Student: The target is the bacterial iron donor protein CyaY: MMDEARYNQLVAAVFKRMLAAADAIDPDVLEAESTGDMLTLTARSREKCIVNTQRAVKQIWVAGQGQGIHFGYDEATGTWLDDKGRGLELFRFVAEVVHHISDVDFVYPS

The starting design is a 90-residue minibinder: SPLTPKEIMRDANDIILEYVKEGLAEPDKAKKEAIAKRGLADIVEYSKKQNALELLKESAEGIVKLFAIALGLDEKVAMAFAEEQMRKAQ

The predicted pose of the binder on its target:
């Protein structure tokens, strides 16, 4: 299992990229809030996308559109993939949820 | 065979999701709070049944914060409730 220090580094990179994407959007359209373990994206409608760390199992859980998806880090591809092999990727899924609830593109900086 | 930690957390997150959906549909603040407390109690009960209270304790802060943010609860009140439920479950 991935050690805690590496998990912390990977999660910090995830939150940094998502916060940067949210910063480019008018907060009246989409507002971001972050703690050390949770990032919440709230649309004007008050619909939410919640990104939550799951430290005990070294995963990231995303709640949005009535779904809860568990993402594990795939070392071979360097990506966060859904843990049931459905081909869902973390950043793409969050962008899809944001587009659904706010009608804006959630664009990640390089 | 017994459930893995990942399977237990998946089940716990499914419980959380259903309570968050119920609470978001509830307009009354006091009823939202009751929904969140039921959700926390159910997560603790599930974790006890799976002999996974230590796994729950490791995740408890995140779970409490999720309910507090999603349902508008006072975080300290929610954490105190969750700690009491875990204490009783031991």
């Amino acid at each position: 299992m991935m050690d805690e220090a590496r998990y912390n580094q990977l999660v910090a990179a995830v939150f940094k990229r998502m916060l940067a994407a949210a910063d480019a959007i008018d907060p009246d359209v989409l507002e971001a809030e972050s703690t050390g373990d949770m990032l919440t994206l709230t649309a004007r409608s008050r619909e939410k996308c919640i990104v939550n760390t799951q430290r005990a199992v070294k995963q990231i859980w995303v709640a949005g559109q009535g779904q809860g998806i568990h993402f594990g880090y795939d070392e071979a591809t360097g990506t966060w993939l859904d843990d049931k092999g459905r081909g869902l990727e973390l950043f793409r899924f969050v962008a899809e949820v944001v587009h659904h609830i706010s009608d804006v593109d959630f664009v990640y900086p390089s | 065979s017994p459930l893995t930690p990942k399977e237990i957390m998946r089940d716990a997150n499914d419980i959380i999701l259903e309570y968050v959906k119920e609470g978001l549909a509830e307009p009354d603040k006091a009823k939202k709070e009751a929904i969140a407390k039921r959700g926390l109690a159910d997560i603790v009960e599930y974790s006890k049944k799976q002999n996974a209270l230590e796994l729950l304790k490791e995740s408890a802060e995140g779970i409490v914060k999720l309910f507090a943010i999603a349902l508008g609860l006072d975080e300290k009140v929610a954490m105190a409730f969750a700690e009491e439920q875990m204490r009783k479950a031991q």

How does it sit on the target?

Tutor: Every structure and outcome here is computed, and none of these binders has been made or measured. The design lays helices 1 and 3 across the target's strands and neighbouring loops. From helix 1, K6 and M9 rest on target V57, R10 forms a salt bridge with target D83, and N13 hydrogen-bonds to target Q54 and H70. Further along, I16 meets target W61, and L17 meets target G66 and Q67. From helix 3, L55 and E58 touch target A56, while L66 and I69 lie on the strands around target M38.

Student: Each trial changes the parent, meaning the best design so far. What is your verdict on M9W in helix 1: a help, a hindrance, or neither?

Tutor: A predicted hindrance. Methionine rests on target V57, whereas the tryptophan variant cannot be placed reliably. A rigid double ring may not fit where a flexible chain does, but that remains a guess.

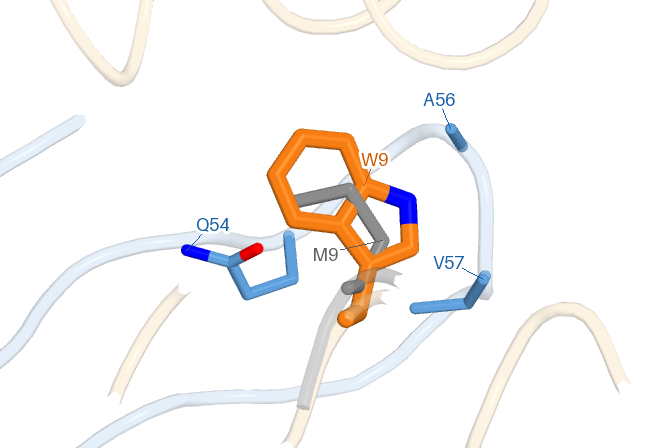
M9W near target Q54, A56 and V57, with the old side chain gray, the new one orange and target residues blue. These views use one predicted model apiece and draw its polar contacts as dashes; a bond that most other predictions lack is treated as absent in the text.

Student: How would you describe the impact of L66P in helix 3?

Tutor: Negligible, by prediction, so the parent stays. Like leucine, proline contacts target M38, N52 and W61. The backbone of binder G62 gains hydrogen bonds to target N52 and Q54, while binder L55 leaves target A56. Proline usually strains a helix, so gains and costs may cancel.

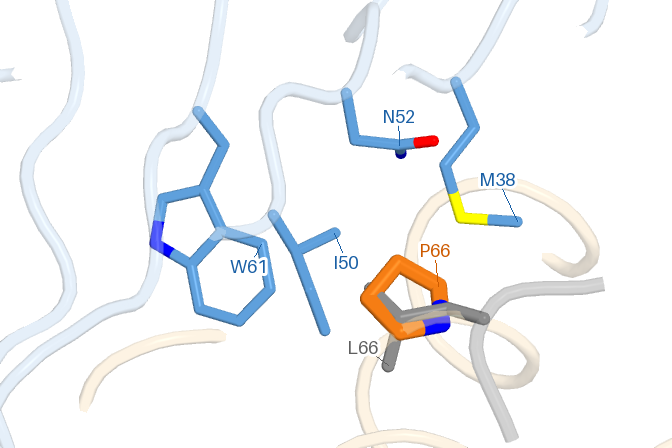
L66P beside target M38, I50, N52 and W61.

Student: Is R10L in helix 1 expected to increase affinity?

Tutor: No; a decrease is expected. Arginine lies against target H70 and K84 and pairs with the negative D83. Leucine cannot make that salt bridge, a plausible cause, although the variant's pose is too uncertain to read contacts from.

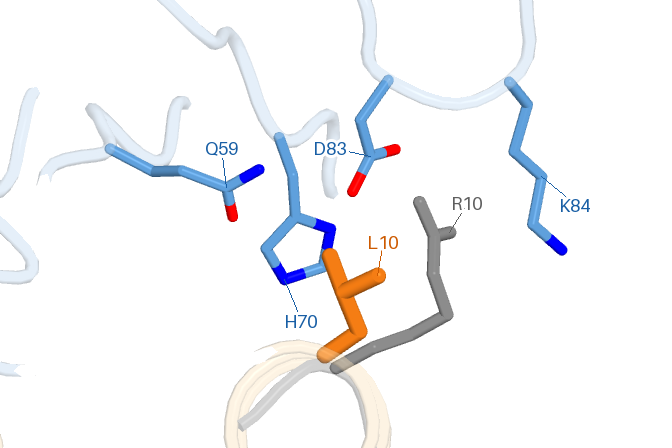
R10L laid onto the parent's pose, with target Q59, H70, D83 and K84.

Student: Does A70F in helix 3 improve binding?

Tutor: Yes, the predicted gain is large, and this becomes the parent. Alanine hardly reaches target K48 and I50, while phenylalanine settles onto I50 and A63, probably covering hydrophobic surface that was left open. Other contacts shift too: binder L17 trades target G66 for W61, binder K65 and I69 gain target M38 and I50 respectively, and binder L55 and E58 ease away from target A56.

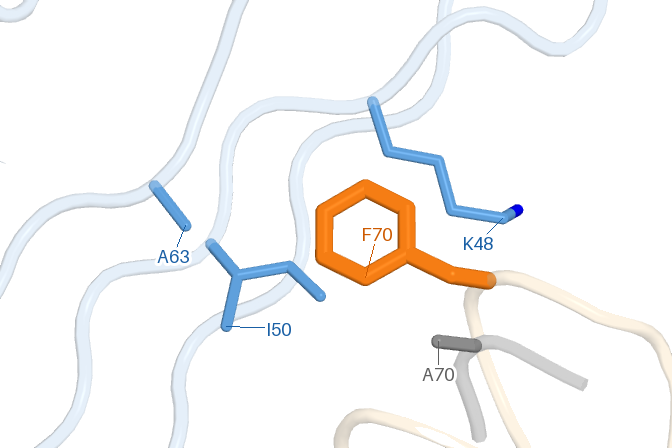
A70F with target K48, I50 and A63.

Student: Is I16L in helix 1 a help, a hindrance, or neither?

Tutor: A large help in the prediction, and it is carried forward. In this parent, isoleucine only grazes target W61, whereas leucine packs against the ring. The two are the same size, so the likely difference is shape: leucine branches further from the backbone and also suits a helix better.

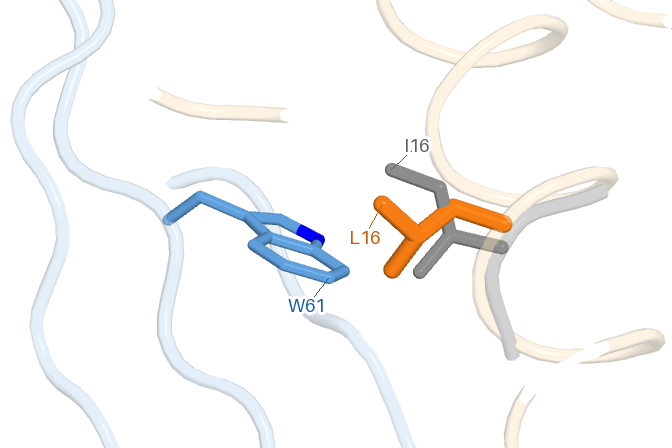
I16L next to target W61.

Student: What impact does L55W in helix 3 have?

Tutor: Strongly negative, as modelled. Both leucine and tryptophan merely brush target A56. The changes appear on helix 1, where K6 loses target Q59, L16 loses target W61, and M9 moves from target V57 to Q54. The added bulk may disturb how the binder sits while offering no useful contact itself.

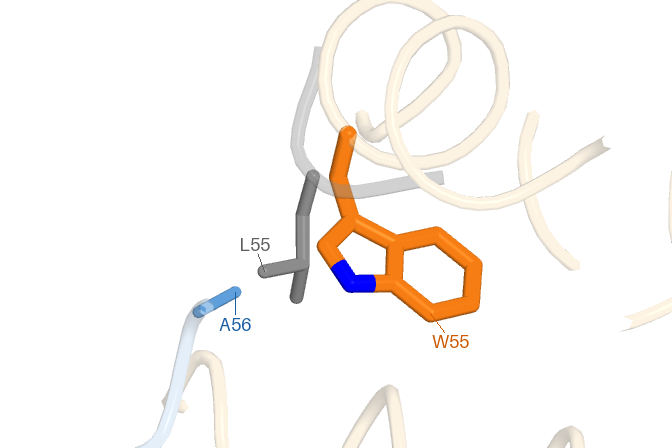
L55W near target A56.

Student: Should we expect higher affinity from N13T in helix 1?

Tutor: No; little change is expected, and the parent stays. Threonine contacts target W61 and H70 but lacks asparagine's hydrogen bonds to Q54 and H70, and binder L16 loses its packing on target W61. The contacts don't explain why those losses cost so little.

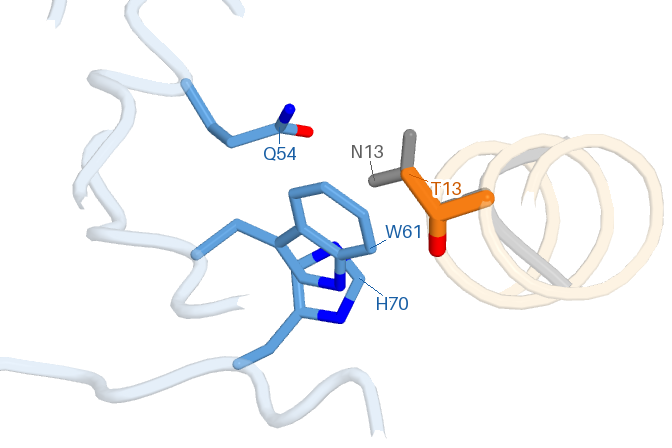
N13T among target Q54, W61 and H70.

Student: Does L66V in helix 3 improve binding?

Tutor: Yes, predicted binding improves, and V66 joins the parent. Leucine here touches target M38, I50 and W61. Valine keeps I50 and W61, and binder F70 gains target K48. A shorter side chain may let that neighbouring ring settle in. Compact proline is neutral at this position, but in a design without F70, so smallness alone is no rule.

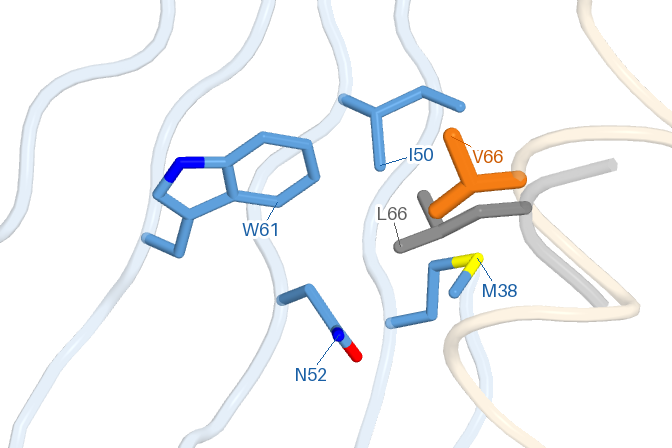
L66V with target M38, I50, N52 and W61.

Student: What is your verdict on P5M, early in helix 1?

Tutor: Neither help nor hindrance, by prediction, so proline stays. It only skims target V57, while methionine lies against both A56 and V57. Extra contact with this loop apparently adds little, perhaps because holding a flexible side chain still has its own cost.

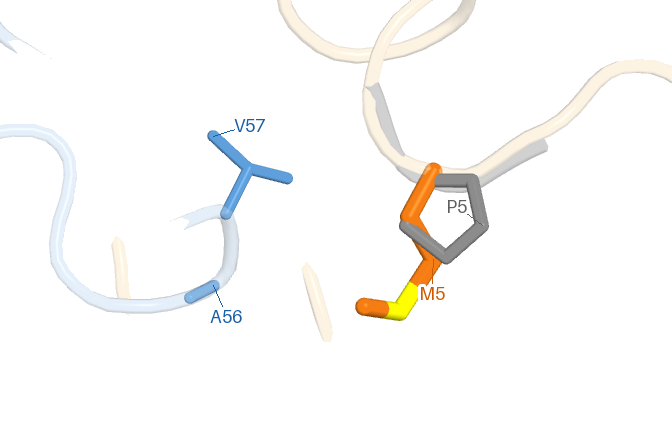
P5M beside target A56 and V57.

Student: How would you describe the impact of N13S?

Tutor: Negligible in the prediction, and asparagine is kept. Serine preserves the hydrogen bonds to target Q54 and H70 and the contact with W61. It gives up packing against H70, while binder M9 gains target Q54. Taken with threonine, this suggests that several small polar side chains serve here.

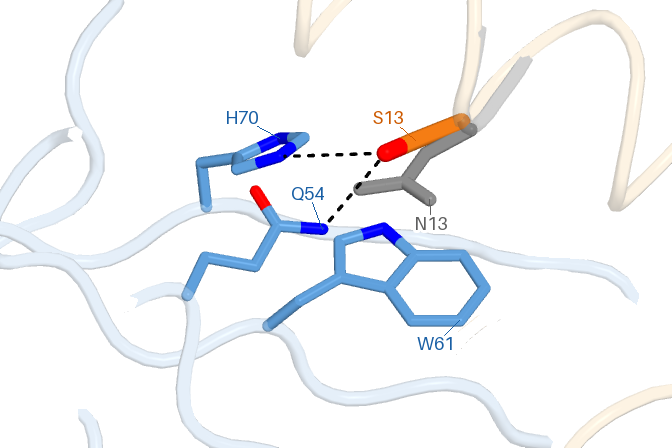
N13S with target Q54, W61 and H70.

Student: Is E58Y in helix 3 expected to increase affinity?

Tutor: No; no real change is expected, and the parent stands. Glutamate and tyrosine alike scarcely reach target A56. An aromatic ring presumably offers little when it finds no surface to cover.

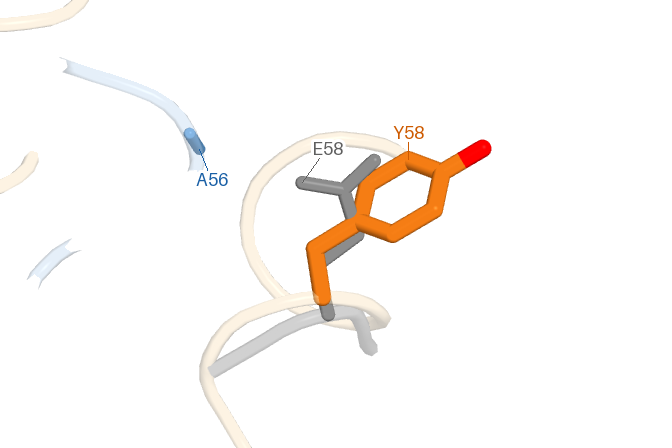
E58Y near target A56.

Student: Does L17Q in helix 1 improve binding?

Tutor: No, it makes predicted binding much worse. Leucine covers target G66 and Q67, and glutamine keeps only Q67. Glycine has no side chain, so its backbone offers a surface that leucine can approach closely. A polar amide probably suits that spot poorly, since it needs hydrogen bonds to repay leaving water.

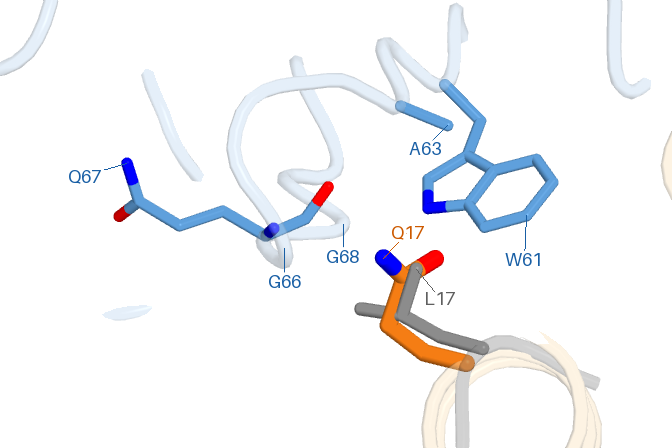
L17Q among target W61, A63, G66, Q67 and G68.

Student: Would you call R10I a help, a hindrance, or neither?

Tutor: A large predicted hindrance. Isoleucine touches target H70 and D83, but the salt bridge and the contact with K84 are gone, and binder N13 no longer packs against target H70. As with leucine, a hydrocarbon seems a poor partner for D83. Arginine's charge appears worth having even with the target's positive K84 close by.

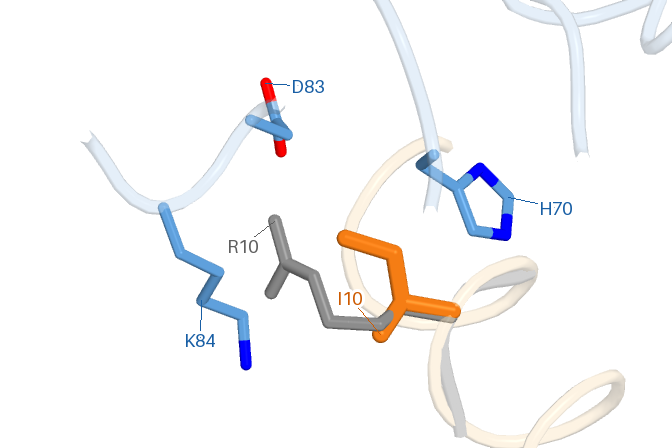
R10I with target H70, D83 and K84.

Student: What is the impact of K65A in helix 3?

Tutor: Negligible, as computed, so lysine stays. It lies against target M38, which alanine hardly reaches. Binder V66 and I69 pick up M38 instead, which may compensate. Binder L17 also loses target G66, so that contact alone is unlikely to explain the L17Q result.

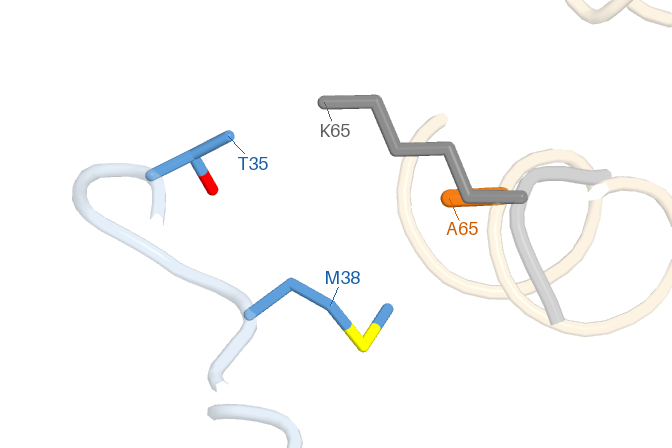
K65A near target T35 and M38.

Student: Is R10P expected to raise affinity?

Tutor: No; a large decrease is expected. Proline retains only target H70, losing the bridge to D83 and the contact with K84, and binder K6 comes off target Q59. Proline may also distort helix 1, but what all the substitutions at this position share is the missing positive charge.

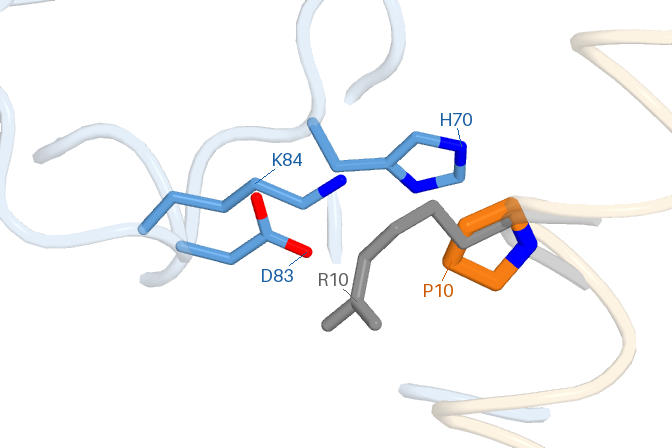
R10P beside target H70, D83 and K84.

Student: Does M9G improve binding?

Tutor: No, modelled binding is far worse. Glycine gives up methionine's contact with target V57 and only brushes H70, while binder K6 loses target Q59. It probably leaves a gap and loosens the helix. Since tryptophan also fares worse, the position seems to need a side chain of moderate bulk.

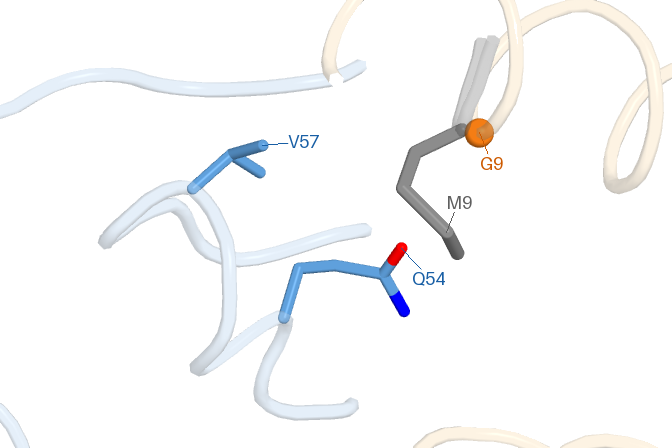
M9G near target Q54 and V57.

Student: Which design comes out best overall?

Tutor: The one carrying A70F, I16L and L66V, which has a confidently modelled interface and is predicted to bind far better than the start: SPLTPKEIMRDANDILLEYVKEGLAEPDKAKKEAIAKRGLADIVEYSKKQNALELLKESAEGIVKVFAIFLGLDEKVAMAFAEEQMRKAQ

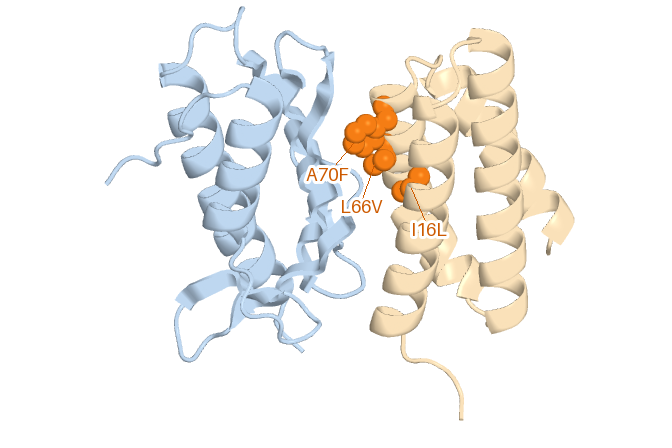
The whole final complex, with the target pale blue, the binder pale orange and the I16L, L66V and A70F side chains as orange spheres.

Student: So what does this target want from a binder?

Tutor: The predictions favor well-fitted hydrophobic side chains over the target's strands. That means an aromatic ring at binder position 70 against target K48, I50 and A63, leucine at 16 against target W61, and, alongside that phenylalanine, a compact valine at 66 against target I50 and W61.

Along helix 1, they favor a flexible, medium-sized hydrophobic residue at 9 for target V57, arginine at 10 for target D83, and leucine at 17 for target G66 and Q67. Binder position 13 accepts asparagine, serine or threonine, and the substitutions tried at 5, 58 and 65 make little difference.

They argue against removing the charge at 10, putting a polar residue at 17, going very large or very small at 9, and adding bulk at 55, where the binder hardly meets the target.